# Designing a minibinder for a CbiX/SirB N-terminal domain-containing protein

The target was a CbiX/SirB N-terminal domain-containing protein from Accumulibacter sp.

Target sequence: MWSIQRQRSPPWPSADEIVATLWLSTAAYAGRTAQALRVSGHLAEGTVSDSASRLTAPRALVLFAHGARDPEWAQPLRRVRAAILATSPELQVELAFLEFMQPDLATCVDRLLAGGCRQVIVLPMFLAQGGHLKRDVPLLVGELQRRYPLVRFDLATAIGEAPEVVQAMASHALALLERCR

Starting binder: MSLEEQFPAVKIQGYVIVDKAFALALSEDGEEKRELRRQLREDIEKYNRMVRDLVRRAEEERRRGAQ

Here is the predicted structure of the unmutated complex.
């Protein structure tokens, strides 16, 4: 077992170093934001070029699930994420949870946007558009939209409503009947 | 909240301020501009509190480590 003393964290920065780091971080973020706004056409039409118009703002897919106290509850969701990335490894795909598990949606989104993402697509990993969840999820996304007025948020219908998913569940159930004959 | 969690939280608050400053600069609606100015002021005040708390806690940790 290696000693914690060998891997002690560096001393915390001074007040001046903290302020400088925050300023540089904020300035870099401002630069990324300005670039994203030019690409999307929000800034200065006179400076938009053909090359700028061909660029798209970075985007991320958030697989948003209820969560559970049992940490194994999320394993199927991790497998879905892995399958997406196996097909398209360049995509940014993250998990977020409504309750019981980390991160929550707000934390997930904050991190994505700090990394430069300007469009967030939220896919609810639910069987159906239920009552409280139908209200609660749009409210959470609305709060994020107020926090980040210039970010594009797209909230999809629950994944269980997708015809491809319905068919997959039906096919699995038929196969189960065959196995349990 | 640990210092390692507090530092990123302050950075994120700075990003919120940047986004709202751009939204204000791009807004052409007077009512929207007034609301954005109000929110931006509140966000800046929160940021200032968060920076003060972060600096205070970091100095305390440095003093402990410098013993």
């Amino acid at each position: 077992m290696w000693s914690i003393q060998r891997q002690r964290s560096p001393p915390w920065p001074s007040a001046d170093e903290i302020v400088a780091t925050l300023w540089l971080s904020t300035a870099a973020y401002a630069g990324r934001t300005a670039q994203a706004l030019r690409v999307s056409g929000h800034l200065a039409e006179g400076t938009v070029s053909d090359s700028a118009s061909r660029l798209t703002a970075p985007r991320a897919l958030v697989l948003f699930a209820h969560g559970a106290r049992d940490p194994e509850w999320a394993q199927p969701l991790r497998r879905v994420r892995a399958a997406i990335l196996a097909t398209s490894p360049e995509l940014q795909v993250e998990l977020a949870f409504l309750e019981f598990m980390q991160p929550d949606l707000a934390t997930c989104v904050d991190r994505l946007l700090a990394g430069g993402c300007r469009q967030v697509i939220v896919l609810p990993m639910f069987l159906a558009q239920g009552g409280h969840l139908k209200r609660d999820v749009p409210l959470l996304v609305g709060e994020l939209q107020r926090r980040y007025p210039l970010v594009r948020f797209d909230l999809a219908t629950a994944i269980g409503e997708a015809p491809e998913v319905v068919q997959a569940m039906a096919s699995h159930a038929l196969a189960l009947l065959e196995r349990c004959r | 909240m640990s210092l390692e969690e507090q530092f990123p939280a302050v950075k994120i608050q700075g990003y919120v301020i940047v986004d709202k400053a751009f939204a204000l600069a791009l807004s052409e609606d007077g009512e929207e501009k007034r609301e954005l100015r109000r929110q931006l002021r509140e966000d800046i005040e929160k940021y200032n509190r968060m920076v003060r708390d972060l600096v205070r806690r970091a100095e305390e940790e440095r003093r402990r480590g410098a013993q």

All structures and binding outcomes here were computed, not measured.

## The helix contacts around target Trp12, Leu22 and Leu37

The first trial made the swap Glu4Ala in the binder's first helix, where glutamate lay against target Trp12. The variant was predicted to match the starting design, which remained the running best. Alanine still touched Trp12, suggesting that the acid added little.

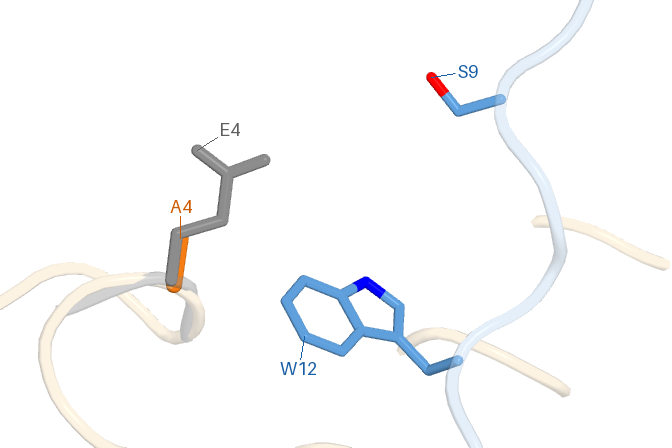
Glu4Ala near target Ser9 and Trp12, with the old side chain gray, the new one orange and target residues blue. Throughout, dashed lines are the polar contacts of just the one model drawn; the text follows the consensus of the predictions, so the two can differ.

Leu26Gln+Val51Met changed a leucine nestled among target Leu37, His42, Leu43 and Leu150, and a second-helix valine touching target Leu22. Swapped into the running best, the pair impaired predicted binding. The variant could not be placed reliably. A polar amide may have suited the leucine-rich patch poorly, though methionine could also have been responsible.

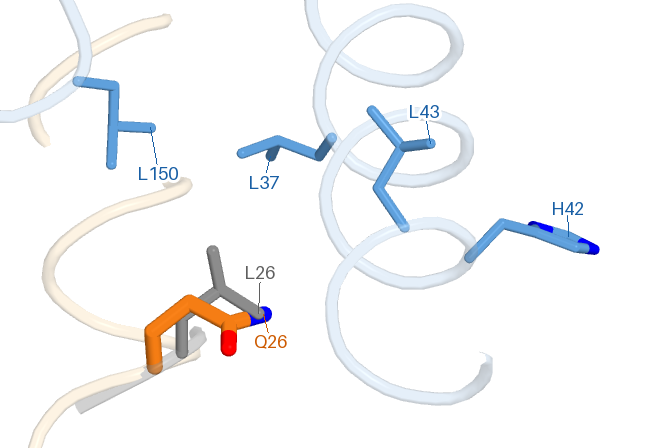
Leu26Gln beside target Leu37, His42, Leu43 and Leu150.

Tyr47Ala removed a second-helix ring that only grazed target Leu22 and Thr26. The short version: likely worse binding. The binding position became uncertain. Such light contact did not explain the loss, but the ring may have supported the binder's own fold.

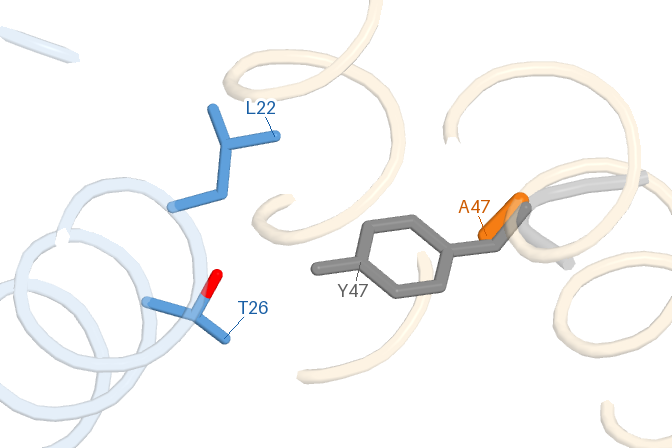
Tyr47Ala near target Leu22 and Thr26.

## The edge facing target Ser25 and Asp110

Tyr15His replaced a first-helix tyrosine that hydrogen-bonded to target Ser25 and packed against Tyr29 and Ala114. The variant was predicted to outperform the running best and took its place. Histidine kept the Ser25 bond and Tyr29 contact and added a hydrogen bond to target Asp110, although binder Leu26 lost touch with target His42. The smaller ring, with its two nitrogens, probably fitted these polar neighbors better.

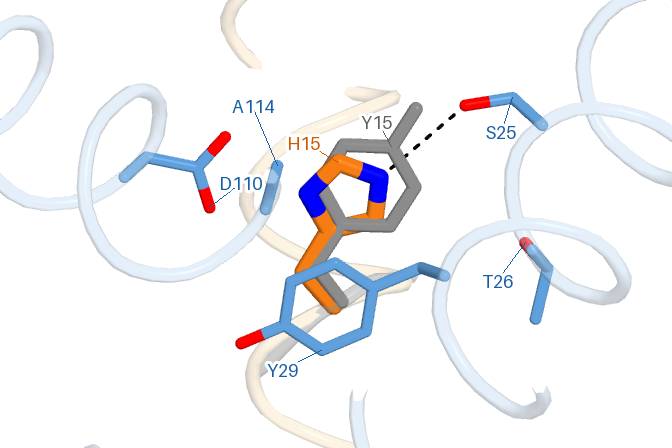
Tyr15His among target Ser25, Thr26, Tyr29, Asp110 and Ala114.

Lys11Ile+Ile12Trp altered first-helix neighbors that touched target Ser25 and Asp110, respectively. Together they boosted predicted binding and were carried forward. Ile11 only brushed target Leu22 and Ser25, while the new tryptophan spread across target Thr107, Asp110 and Arg111. Binder Phe7 also gained contact with target Trp12 and Ile18. The broad indole was a plausible source of the gain, but neither swap was tested alone.

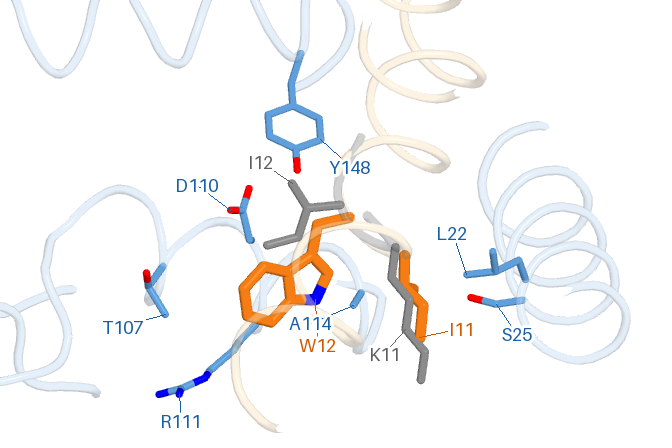
Lys11Ile+Ile12Trp with target Leu22, Ser25, Thr107, Asp110 and Arg111.

## The target's Trp12 loop and adjoining helix

In Glu4Gln+Arg62Glu, both old residues touched target Trp12. The second-helix arginine also hydrogen-bonded to its backbone and leaned on target Ser14. The short version: likely worse binding, so the pair was dropped. Gln4 made no lasting contact, and Glu62 kept only Ser14. Glutamate cannot donate a hydrogen bond as arginine does, which may have unsettled the loop.

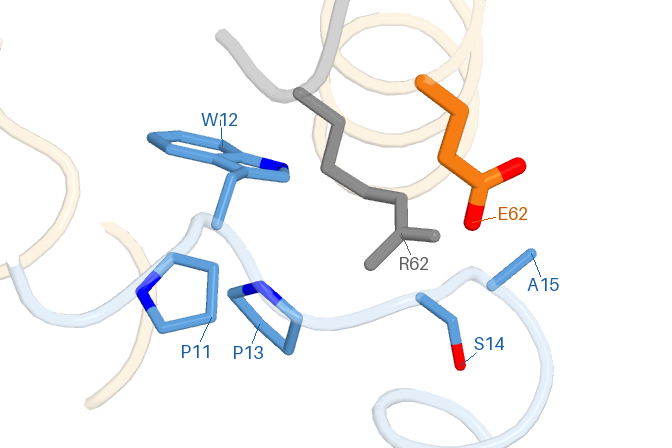
Arg62Glu along the target stretch from Pro11 to Ala15.

Val51Tyr+Val55Tyr enlarged second-helix residues that rested on target Leu22 and on target Ala15 and Ile18, respectively. The running best was predicted to remain the better binder by far. Tyr51 still met Leu22, but Tyr55 lost Ile18, and binder Phe7 and Leu26 lost target Trp12 and Leu150, respectively. The rings were probably too bulky together for closely packed helices.

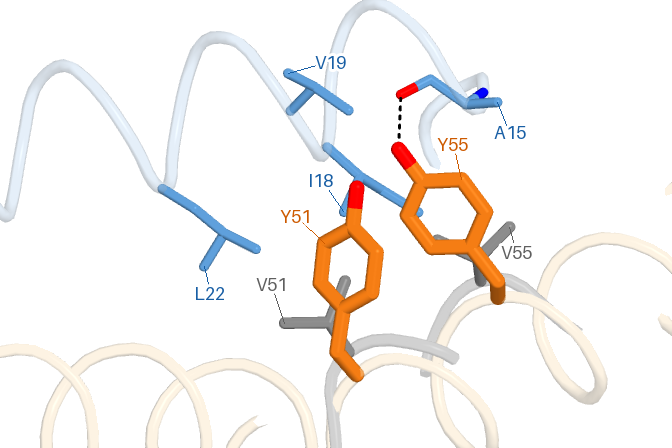
Val51Tyr+Val55Tyr facing target Ala15, Ile18, Val19 and Leu22.

Glu4Ala+Tyr47Leu revisited the glutamate on target Trp12 and the tyrosine skimming target Leu22 and Thr26. These swaps weakened predicted binding and were not kept. Leu47 packed against Leu22, but Ala4 had no stable contact and binder Phe7 slipped off target Ile18 and Thr21. Since Glu4Ala had been neutral in the starting design, losing the tyrosine was the likelier cause.

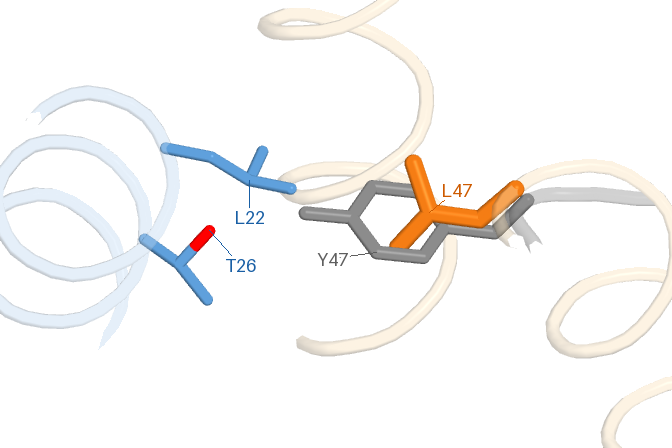
Tyr47Leu near target Leu22 and Thr26.

## Target Arg118 and the surrounding interface

The next trial was Asp19Gln+Phe22Met+Tyr47Met. Binder Asp19 formed a salt bridge with target Arg118, hydrogen-bonded to the Leu150 backbone and touched Tyr148 and Pro149. Binder Phe22 covered target Ala30, Thr33, Ala34 and Leu37, while Tyr47 sat at the fringe. The short version: likely much worse binding, and the swaps were discarded. No dependable binding arrangement emerged. A charge and two rings had gone at once, so their effects could not be separated.

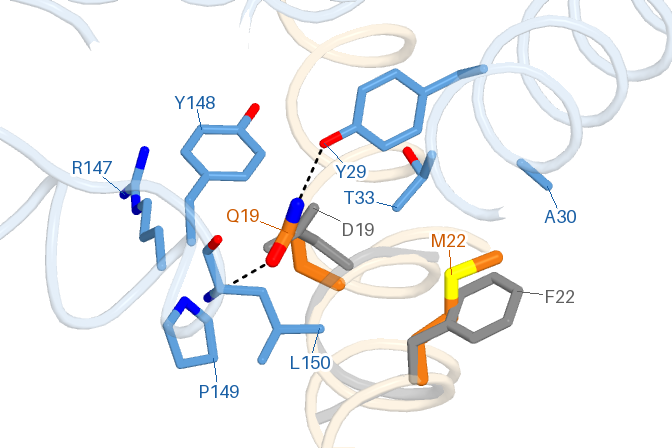
Asp19Gln+Phe22Met with target Tyr29, Ala30, Thr33 and Arg147 through Leu150.

Asp19Glu+Val55Leu+Gly65Gln changed that same aspartate, the valine on target Ala15 and Ile18, and a glycine near the binder's end with no regular target contact. The variant was predicted to beat the running best and replaced it. Glu19 kept the salt bridge and backbone bond and added a hydrogen bond to target Tyr29. Leu55 held the valine's contacts, while Gln65 hydrogen-bonded to the backbone of target Pro10 and Trp12 and touched Pro11. Longer reach with compatible chemistry may have helped at any of these sites.

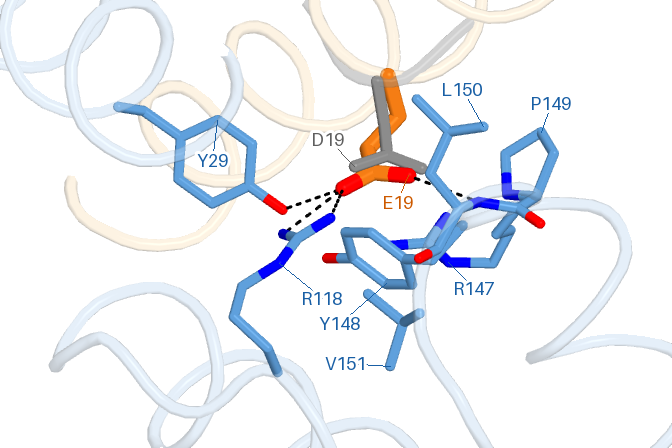
Asp19Glu among target Tyr29, Arg118 and Arg147 through Val151.

Pro8Glu+Asn48Lys changed one residue in each binder helix, neither in consistent contact with the target. The pair left predicted binding about the same and was not adopted. Glu8 formed a salt bridge with target Arg111, while Lys48 stayed clear of the target. An exposed ion pair competes with water, which may explain the lack of benefit.

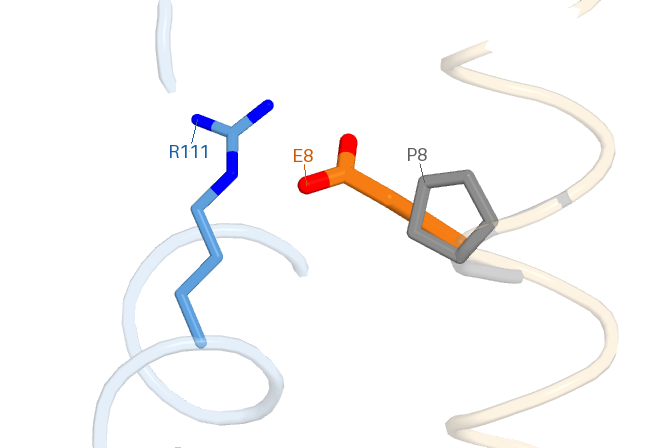
Pro8Glu beside target Arg111.

Ile11Leu+Glu19Gln+Glu61Tyr replaced an isoleucine skirting target Thr21, Leu22 and Ser25, the acid paired with target Arg118, and a glutamate on target Trp12. The short version: likely far worse binding, leaving the running best in place. The complex was too uncertain to read contacts from. Neutralizing position 19 was again a suspect, though not an isolated one.

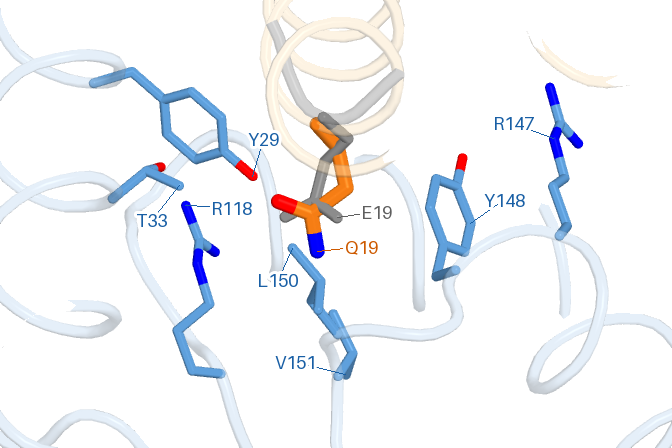
Glu19Gln near target Tyr29, Arg118, Tyr148 and Leu150.

## The binder's first helix, from target Tyr29 to Trp12

In Gln13Trp+Val18Tyr+Tyr47Val, the glutamine had no persistent target contact, the valine lay against target Tyr29 and Ala30, and the tyrosine grazed target Leu22 and Thr26. The running best was predicted to bind far better and was retained. The variant found no convincing position on the target. Tyr18 may have crowded the target helix, though either other swap could have contributed.

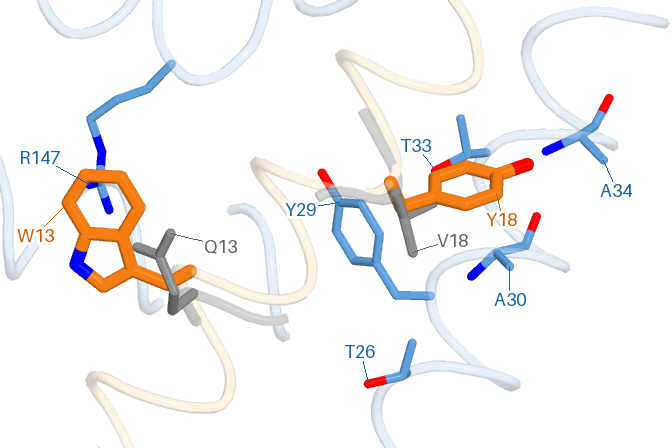
Gln13Trp+Val18Tyr, laid onto the earlier design's pose, with target Thr26, Tyr29, Ala30, Thr33 and Arg147.

Phe7Tyr+Glu19Leu altered the ring packed among target Trp12, Ile18, Thr21 and Leu22, and the acid bound to target Arg118. The pair sharply impaired predicted binding and was set aside. Tyr7 lost only Thr21. Leu19 still touched target Tyr29 and Tyr148 but made no salt bridge or hydrogen bonds, and the binder's Trp12 lost its target contacts. Nonpolar packing apparently could not replace the acid's bonds, although the added hydroxyl may also have hurt.

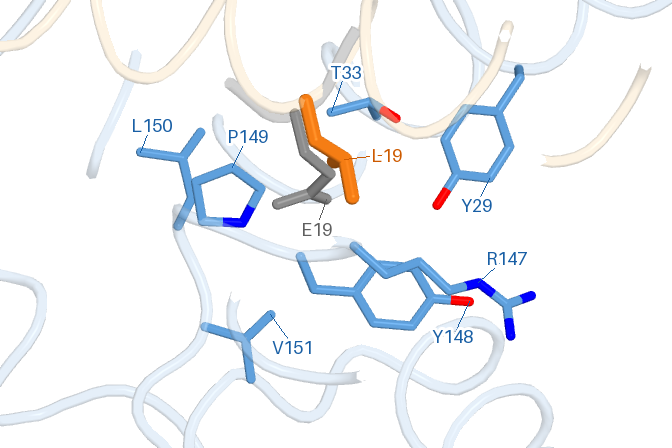
Glu19Leu beside target Tyr29, Thr33 and Arg147 through Val151.

Phe7Val+Arg62Lys shrank that same ring and changed the arginine resting on target Trp12 and Ser14. The short version: likely much worse binding, so neither was kept. Neither new residue held a stable target contact, and binder Gln65 lost its bond to the target Trp12 backbone. Valine was probably too short to fill the site, and lysine lacked arginine's flat packing surface.

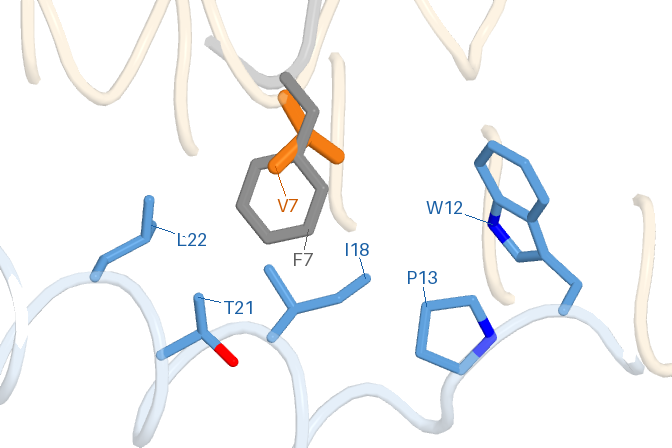
Phe7Val near target Trp12, Pro13, Ile18, Thr21 and Leu22.

## What the target wants from a binder

The best design carried Lys11Ile+Ile12Trp+Tyr15His+Asp19Glu+Val55Leu+Gly65Gln. It had a confidently modelled interface and was predicted to bind far better than the starting design.

Final binder: MSLEEQFPAVIWQGHVIVEKAFALALSEDGEEKRELRRQLREDIEKYNRMVRDLLRRAEEERRRQAQ

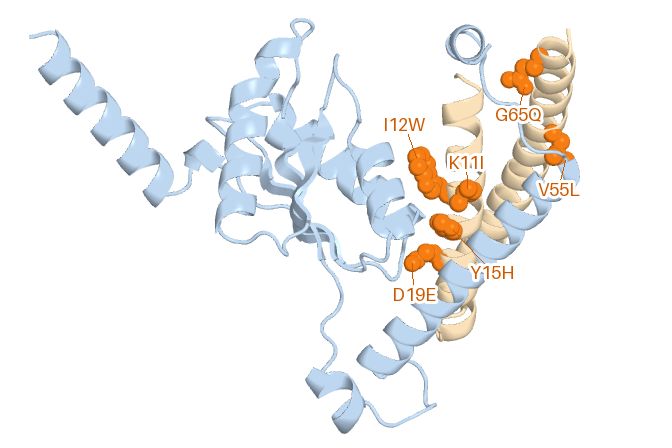
The final complex, with the target pale blue, the binder pale orange and side chains that differ from the start as orange spheres.

The predictions favored an acid at binder position 19, facing target Arg118, Tyr29 and the Leu150 backbone. Every variant lacking it fared far worse, though all carried other swaps. Nonpolar binder residues lined the target's helices: Phe7 on Ile18 and Leu22, Phe22 and Leu26 around Leu37, and aliphatic side chains at 18, 51 and 55.

At the edges, the predictions favored binder His15 near target Ser25, although its Asp110 bond was absent from the final model. They also favored a tryptophan at 12 over target Thr107 and Arg111, and Arg62 and Gln65 along the target's Trp12 loop. Only His15 was tested alone among these.

The predictions argued against neutralizing position 19, shrinking Phe7, making Leu26 polar or putting large rings between closely packed helices, all on the evidence of combined swaps. They also argued against removing binder Tyr47, since every variant without it fared worse despite how little it touched the target.